# Nanobody design against a DUF4258 domain-containing protein

Target, a DUF4258 domain-containing protein (possibly a single domain of it): MAVLKKIHEFGKRNRIEFTHHARLRMYKRGISAEDIRECLLKGRIVESHPNDRPYPSYLLFLEDKYLYTVCAVAETKIYIITAYYP

Starting nanobody, numbered sequentially along the chain: QVKLEESGGGLVQAGRSLRLSCAASEHLDSLNSIGWFRQAPGKERESVAVIMPAIDKTSYADSVKGRFTISRDNAKKTLYLQMNSLKPEDTAVYYCAAKTFENLAKYSWGQGTQVTVSS

Structure prediction before any mutation:
């Protein structure tokens, strides 16, 4: 709902920060930064953790690529925590 | 799953300090988040201080800001909570809890350590 709009906006505005952990996992798994951005723009939320601290976290799923992305949604950017294929 | 063991609780006079420790079975950088929660009798469990190691961001409950400090020793796989200027309202069971990158649905919890602050 509202958070999905926020995730889409961060994806559109390229307000995305990849953690070191995420970059290592993406490299090993053949996931590109553009794959992640597409997941933010077109994916659906499959798990919501709005009360997580320091920031709310979400699991997104992009059906077209069978891609999961774990993110933390801060005030001005989205952090990519990890990503994986099933 | 990550195993967590708290220590350092006890009975302490108001105004004094305690330091809690949490020994983890994994490197802290392998965790999505790790932190301290507390539950006072008859109340719901609340977050006290939580860190996301990957982005080095920390949050504190408003009631403890300026008095409590979370810190870590990565080499020892240990999380700390320095609790200064303790108040009777801080009396609770304190829990260490963590989430892994692969399972954000559930925290893994320690067994808890009692902190009792007397007037």
């Amino acid at each position: 709902m509202a958070v999905l709009k926020k995730i889409h906006e961060f994806g559109k505005r390229n307000r995305i920060e990849f953690t070191h952990h995420a970059r290592l996992r993406m490299y090993k798994r053949g996931i590109s930064a553009e794959d992640i951005r597409e997941c933010l723009l077109k994916g659906r939320i499959v798990e919501s953790h709005p009360n997580d601290r320091p920031y709310p976290s979400y699991l997104l799923f992009l059906e077209d690529k069978y891609l999961y992305t774990v993110c933390a949604v801060a005030e001005t950017k989205i952090y990519i925590i990890t990503a994986y294929y099933p | 799953q990550v195993k967590l063991e708290e220590s350092g609780g006890g009975l302490v006079q108001a105004g004094r300090s305690l330091r809690l420790s949490c020994a983890a079975s994994e490197h802290l950088d392998s965790l999505n988040s790790i932190g301290w929660f507390r539950q006072a009798p008859g109340k719901e469990r609340e977050s006290v201080a939580v860190i996301m190691p990957a982005i080095d961001k920390t949050s504190y409950a408003d009631s403890v800001k300026g008095r409590f400090t979370i810190s870590r020793d990565n080499a020892k796989k240990t999380l700390y909570l320095q609790m200064n200027s303790l108040k009777p309202e801080d009396t609770a069971v304190y829990y260490c809890a963590a989430k892994t990158f692969e399972n954000l649905a559930k925290y893994s919890w320690g067994q808890g350590t009692q902190v009792t602050v007397s007037s």

The structures and binding outcomes given here were all predicted, with no experimental measurements behind them.

1. The first step applied N32L/A105S to the starting nanobody. Asn32 in CDR1 had grazed target Ile81, and Ala105 in CDR3 had grazed target Glu47 and His49. In our computational screen, the pair was predicted to strengthen binding, and this design became the template, the best so far and the basis for further mutations. Leu32 lightly touched target Asp52, Ser57 and Ile81, while Ser105 kept the same neighbours. Binder Met52 left target Ile81, and binder Glu102 lost a salt bridge to target Arg25. Leucine may have suited the nonpolar Ile81 better, but neither mutation was tested alone.

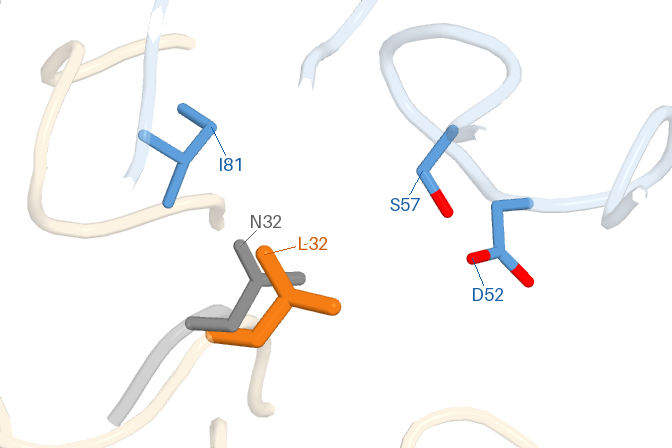
N32L, with the old side chain in gray, the new one in orange, and target Asp52, Ser57 and Ile81 in blue. Here and below, any dashes link polar atoms that lie close in one sampled model; some don't hold up in repeat predictions, and the text doesn't count them.

2. K99Y replaced a CDR3 lysine that formed a salt bridge with target Asp52. Owing to this mutation, the modelled complex weakened greatly, and the template was kept. Tyr99 lay against target His49 and hydrogen-bonded to it, while binder Leu104 lost its packing there and binder Val50 left target Arg53. The neutral ring apparently could not make up for the charge pair and the displaced contacts.

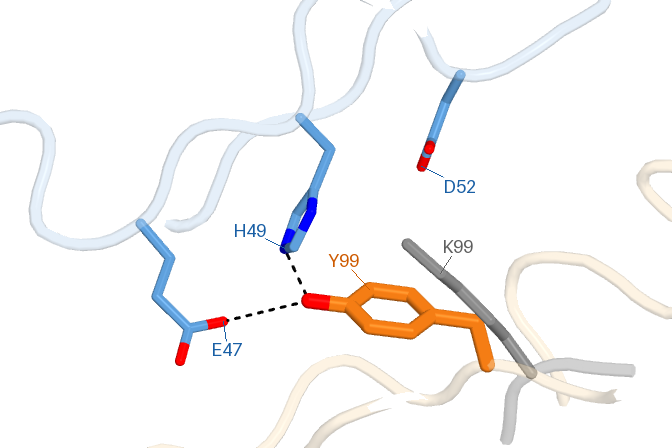
K99Y beside target Glu47, His49 and Asp52.

3. M52L/F101N changed Met52 in CDR2, which rested on target Pro54 and Ala72, and Phe101 in CDR3, which rested on target His21 and Ile81. The resulting binder was a far weaker predicted hit than the template and was dropped. Leu52 held only Pro54, and Asn101 met target Ile81 and Thr82. Branched leucine may have lacked methionine's reach to Ala72, although either mutation could have caused the decline.

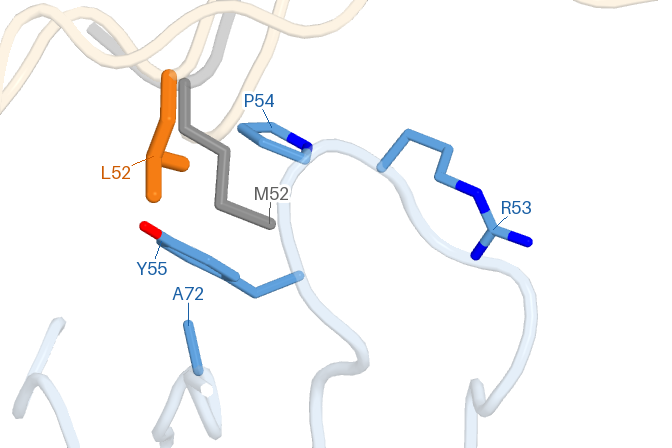
M52L among target Arg53, Pro54, Tyr55 and Ala72.

4. I55F/K57P altered CDR2, where Ile55 contacted target Tyr55 and Tyr79, and Lys57 contacted target Pro54 and Tyr55. In the predictions, the pair seemed to hurt binding badly and was discarded. Phe55 sat against target Thr19 and Tyr79, and Pro57 retained only Tyr55. Binder Met52 also left target Ala72, and binder Leu104 lost its packing and backbone hydrogen bond to target His49. Such scattered losses suggested that the bulky ring or the rigid proline had shifted the binder's seating.

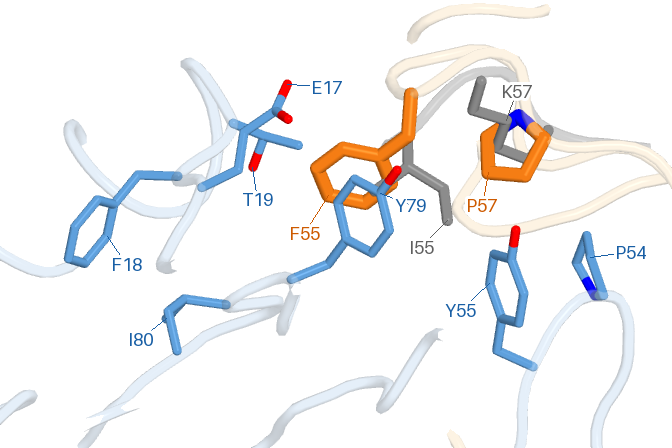
I55F/K57P with nearby target residues, including Thr19, Pro54, Tyr55 and Tyr79.

5. I55V/S59Y shortened Ile55, which lay against target Tyr55 and Tyr79, and enlarged CDR2 Ser59, which lay against target Pro54. The pair was computed to be roughly binding-neutral, so the template stayed. Val55 kept only Tyr79, whereas Tyr59 reached target Arg53 as well as Pro54. A loss and a gain may have cancelled, or both may have mattered little.

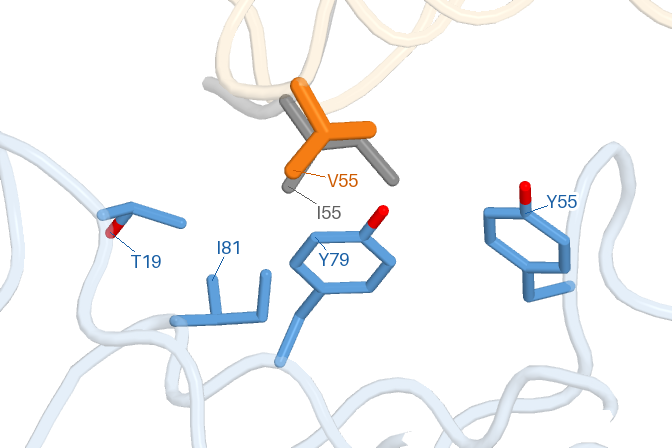
I55V near target Thr19, Tyr55, Tyr79 and Ile81.

6. L104G/Y107F changed two CDR3 residues. Leu104 had nestled against target His49 and Val70, with a backbone hydrogen bond to His49, and Tyr107 had brushed target Asp52. Our screen predicted weaker binding, and the pair was not kept. Gly104 only skimmed His49, and Phe107 had no consistent target contact. Glycine probably removed useful packing and loosened the backbone, though a cost from losing the tyrosine hydroxyl could not be excluded.

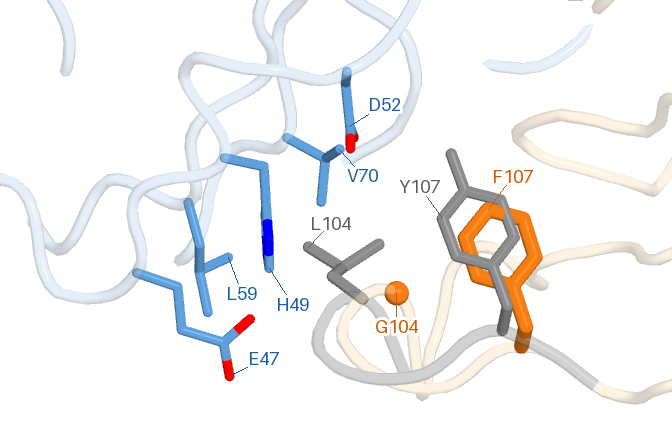
L104G/Y107F with target Glu47, His49, Asp52, Leu59 and Val70.

7. F101S removed the CDR3 ring that sat on target His21 and Ile81. With this mutation, the modelled complex strengthened, and the design became the template. Ser101 contacted target Thr82. Binder Leu32 settled against target Ser57, binder Met52 reached target Tyr55, and binder Glu102 formed a salt bridge with target Arg29, although binder Val50 left target Arg53. The benefit may have come from letting the loops reseat once the rigid ring was gone.

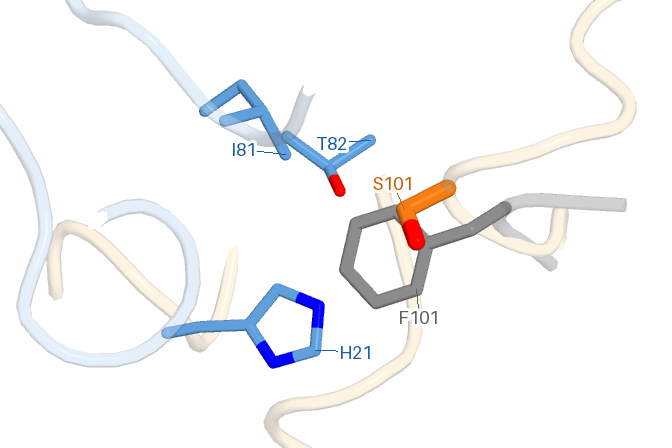
F101S beside target His21, Ile81 and Thr82.

8. L32N/I55V restored asparagine where Leu32 touched target Ser57 and Ile81, and trimmed Ile55 beside target Tyr55 and Tyr79. This binder was a much weaker predicted hit than the template and was set aside. Asn32 hydrogen-bonded to Ser57 but gave up the packing, Val55 kept only Tyr79, and binder Leu104 lost a contact with target Tyr58. Since I55V had been tolerated in step 5, losing the nonpolar leucine was the likelier cause, though that step had a different template and partner mutation.

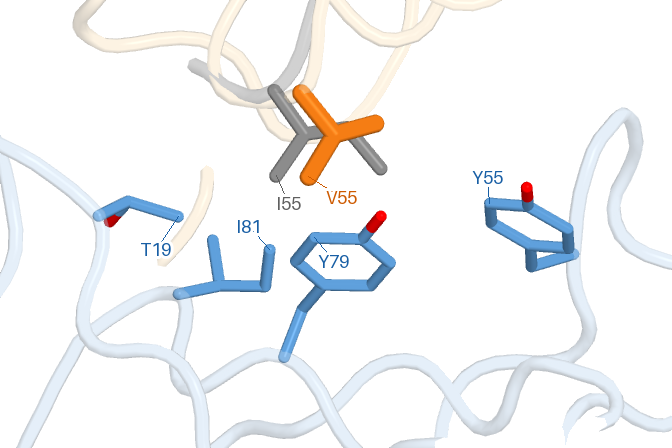
I55V with target Thr19, Tyr55, Tyr79 and Ile81.

9. S101L put a larger, nonpolar residue in place of the serine touching target Thr82. By prediction, it seemed to matter little for binding, and the template kept serine. Leu101 covered target His21, Ile81 and Thr82, while binder Val50 and Lys99 gained packing against target Arg53 and Asp52, respectively. In exchange, binder Leu32 left target Ser57, and binder Glu102 lost target Arg29 and Tyr84. The two arrangements appeared to be of similar value.

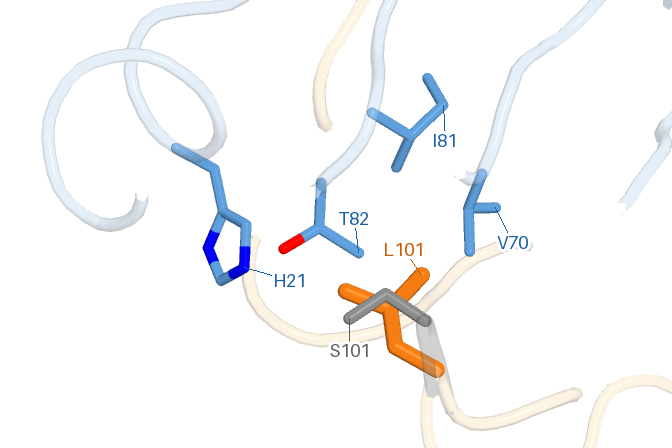
S101L near target His21, Val70, Ile81 and Thr82.

10. L32E/I55K introduced charges at Leu32, next to target Ser57 and Ile81, and at Ile55, next to target Tyr55 and Tyr79. The pair was a large predicted loss for binding and was rejected. The variant could not be placed reliably on the target, so its contacts were unknown. Burying charges against largely nonpolar surface would be costly, which offered a plausible explanation.

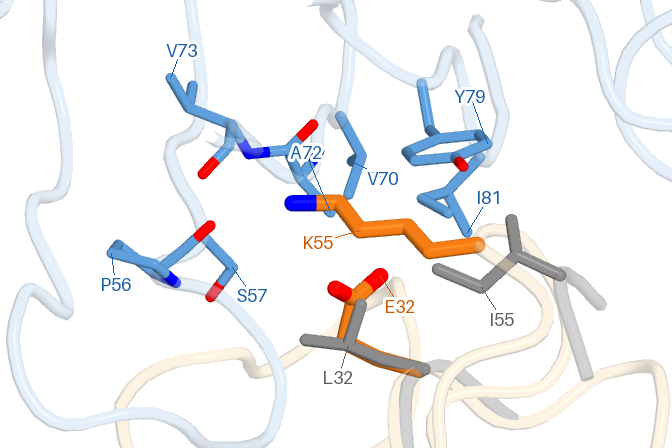
L32E/I55K laid onto the template's pose, with target residues including Ser57, Val70, Ala72, Tyr79 and Ile81.

11. L32F/K57V replaced Leu32, on target Ser57 and Ile81, and Lys57, on target Pro54 and Tyr55. In the screen, the pair was predicted to weaken binding, and the template stood. Phe32 added target Val70 to leucine's contacts, Val57 kept both neighbours, and binder Val50 regained target Arg53. However, binder Met52 left target Tyr55, and binder Glu102 lost target Arg29 and Tyr84. Extra local packing may have come at the expense of the fit elsewhere.

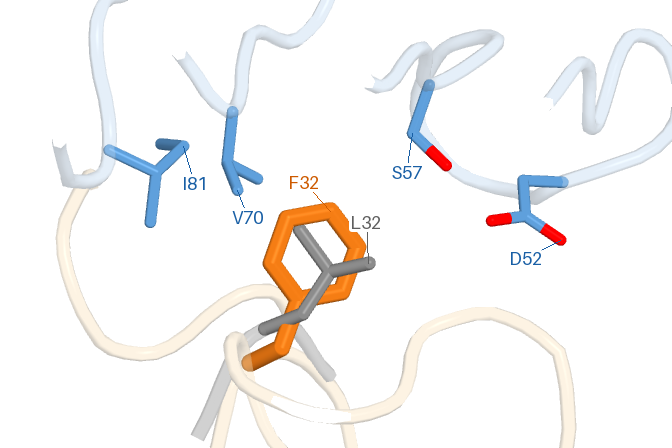
L32F among target Asp52, Ser57, Val70 and Ile81.

12. T58E placed an acid at a CDR2 position that only brushed target Pro54. With it, the modelled complex held about as well as before, and the mutation was not adopted. Glu58 made the same marginal contact, suggesting that its charge stayed mostly outside the interface.

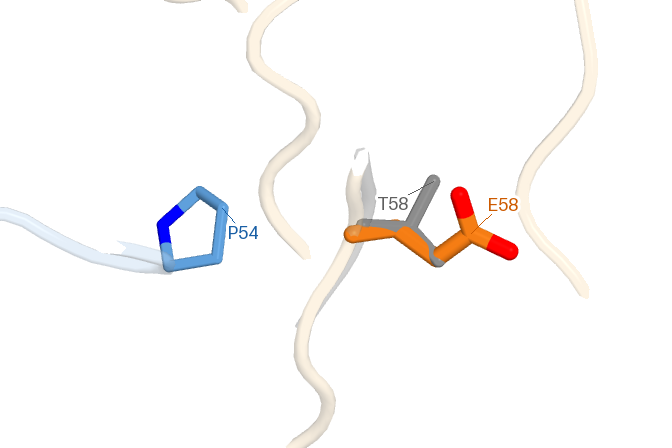
T58E beside target Pro54.

13. L32F/T58S changed Leu32, against target Ser57 and Ile81, and Thr58, at the edge of target Pro54. The binder was a weaker predicted hit than the template and was dropped. Phe32 again added target Val70, binder Val50 regained target Arg53, and Ser58 stayed peripheral. Binder Ser101 lost target Thr82, and binder Glu102 again lost target Arg29 and Tyr84. Two similar declines sharing L32F suggested that the ring was too bulky, although it was never tested alone.

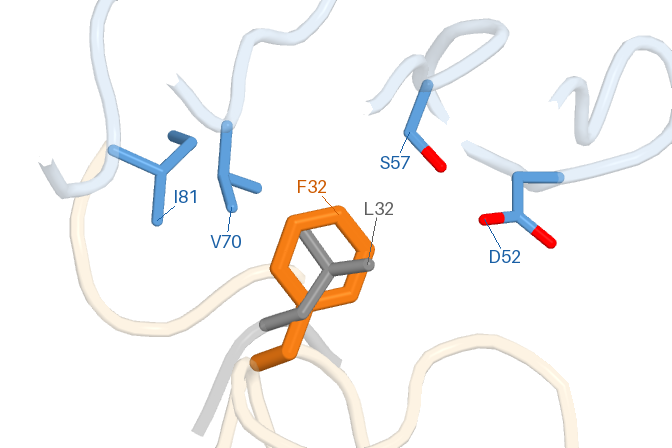
L32F with target Asp52, Ser57, Val70 and Ile81.

14. S33G/K57V altered CDR1 Ser33, which grazed target Arg53, and Lys57, which lay along target Pro54 and Tyr55. In the model, the pair seemed to hurt binding and was not carried forward. Gly33 made no lasting target contact, while Val57 kept both neighbours. The contacts did not clearly explain the result.

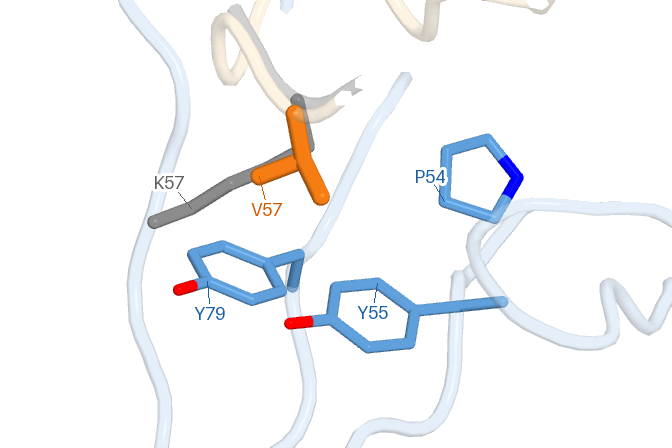
K57V near target Pro54, Tyr55 and Tyr79.

15. T58E/S59M changed adjacent CDR2 residues, of which Thr58 skimmed target Pro54 and Ser59 rested on it. The pair was a computed loss for binding, leaving the template in place. Glu58 remained marginal, and Met59 contacted target Arg53 and Pro54. Because T58E alone had been neutral, methionine was the likely cause, though its added contact did not reveal why. Size alone seemed insufficient, as tyrosine had been tolerated here in step 5.

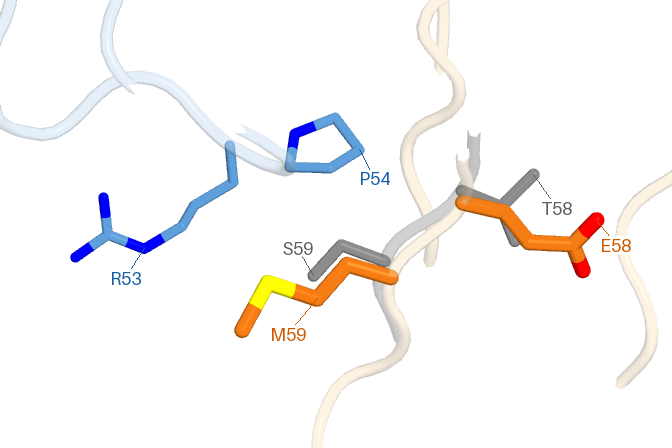
T58E/S59M beside target Arg53 and Pro54.

16. A54F/S101L enlarged CDR2 Ala54, which touched target Thr19, and Ser101, which touched target Thr82. Our screen predicted stronger binding, and this design became the template. Phe54 lay against target His21 and Ile81, and Leu101 against His21 and Thr82. Binder Val50 regained target Arg53, while binder Leu32, Met52 and Glu102 lost target Ser57, Tyr55 and Arg29, respectively. S101L alone had been neutral, which pointed to Phe54, at least alongside Leu101. Its ring covered the residues once contacted by binder Phe101, perhaps from a better angle.

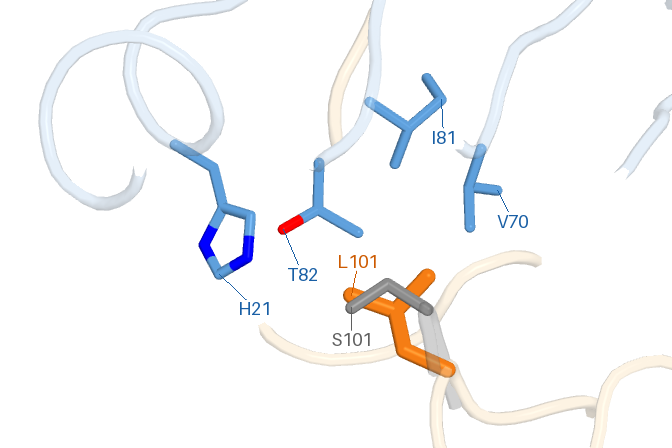
S101L with target His21, Val70, Ile81 and Thr82.

17. M52F/T58W put aromatic rings at Met52, which contacted target Pro54 and Ala72, and Thr58, which grazed Pro54. Owing to the pair, the predicted complex weakened sharply, and the template was retained. Phe52 added target Arg53 and Tyr55 to methionine's contacts and Trp58 stayed marginal, but binder Lys57 lost its hold on Pro54. Phenylalanine may have crowded this target loop, although the tryptophan could also have contributed.

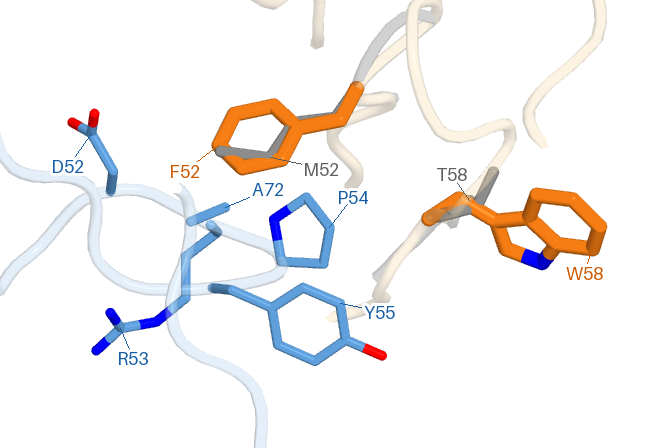
M52F/T58W among target Asp52, Arg53, Pro54, Tyr55 and Ala72.

18. L101I/L104E replaced Leu101, on target His21 and Thr82, and Leu104, on target His49 and Val70. This binder was a far weaker predicted hit than the template and was discarded. Ile101 kept His21 but traded Thr82 for target Ile81. Glu104 retained Val70, lost both the packing and the backbone hydrogen bond to His49, and sat close to target Glu47. Repulsion between the acids and the loss of His49 were the likeliest reasons, though the mutations were not separated.

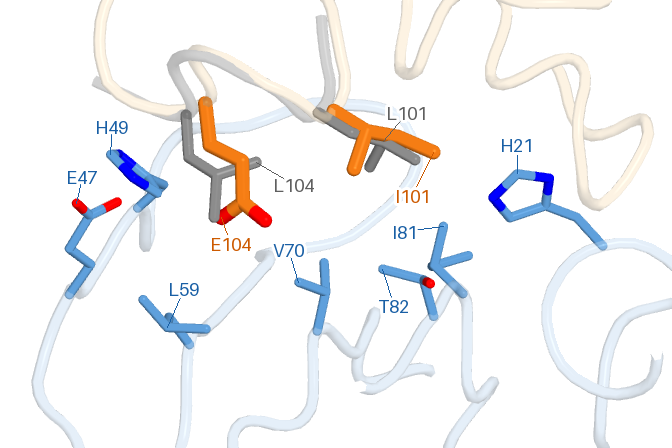
L101I/L104E with target residues including His21, Glu47, His49, Val70, Ile81 and Thr82.

The best design overall came from step 16 and carried N32L/A54F/F101L/A105S relative to the start. It was predicted to bind far better than the starting nanobody, and its interface was modelled with confidence.

Final nanobody: QVKLEESGGGLVQAGRSLRLSCAASEHLDSLLSIGWFRQAPGKERESVAVIMPFIDKTSYADSVKGRFTISRDNAKKTLYLQMNSLKPEDTAVYYCAAKTLENLSKYSWGQGTQVTVSS

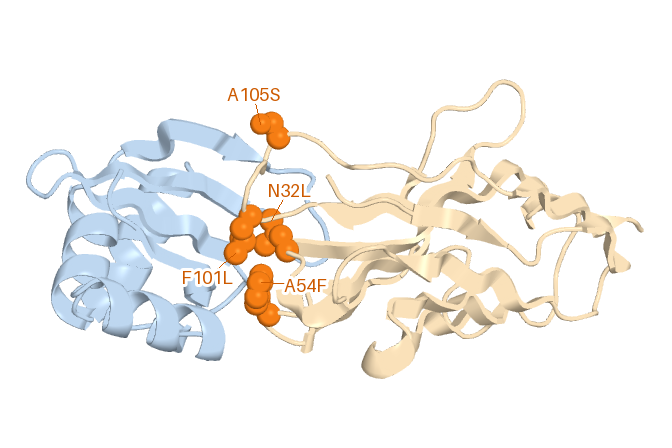
The whole final complex, with the target in pale blue, the binder in pale orange and the side chains that differ from the start as orange spheres.

Against this target, the predictions favored closely fitted nonpolar side chains around target His21, Ile81 and Thr82. That meant leucine at binder position 32 and phenylalanine at 54, paired with leucine at 101. Before Phe54 was added, serine and leucine served about equally at 101, and serine did better than phenylalanine.

The favored CDR2 kept flexible Met52 on target Pro54 and Ala72, aliphatic Ile55 on target Tyr55 and Tyr79, long Lys57 along target Pro54 and Tyr55, and Val50 and Ser59 against target Arg53 and Pro54, respectively. In CDR3, the predictions favored positive Lys99 opposite target Asp52 and nonpolar Leu104 on target His49 and Val70, with its backbone hydrogen bond intact. Peripheral binder position 58 tolerated glutamate.

The predictions disfavored trading Lys99 for tyrosine. On the less direct evidence of paired mutations, they also disfavored polar, charged or aromatic residues at binder position 32, leucine or phenylalanine at 52, lysine or phenylalanine at 55, proline or valine at 57, methionine at 59, and glycine or an acid at 104. A larger side chain that touched more of the target often brought no predicted gain, particularly when other binder residues lost their contacts in return.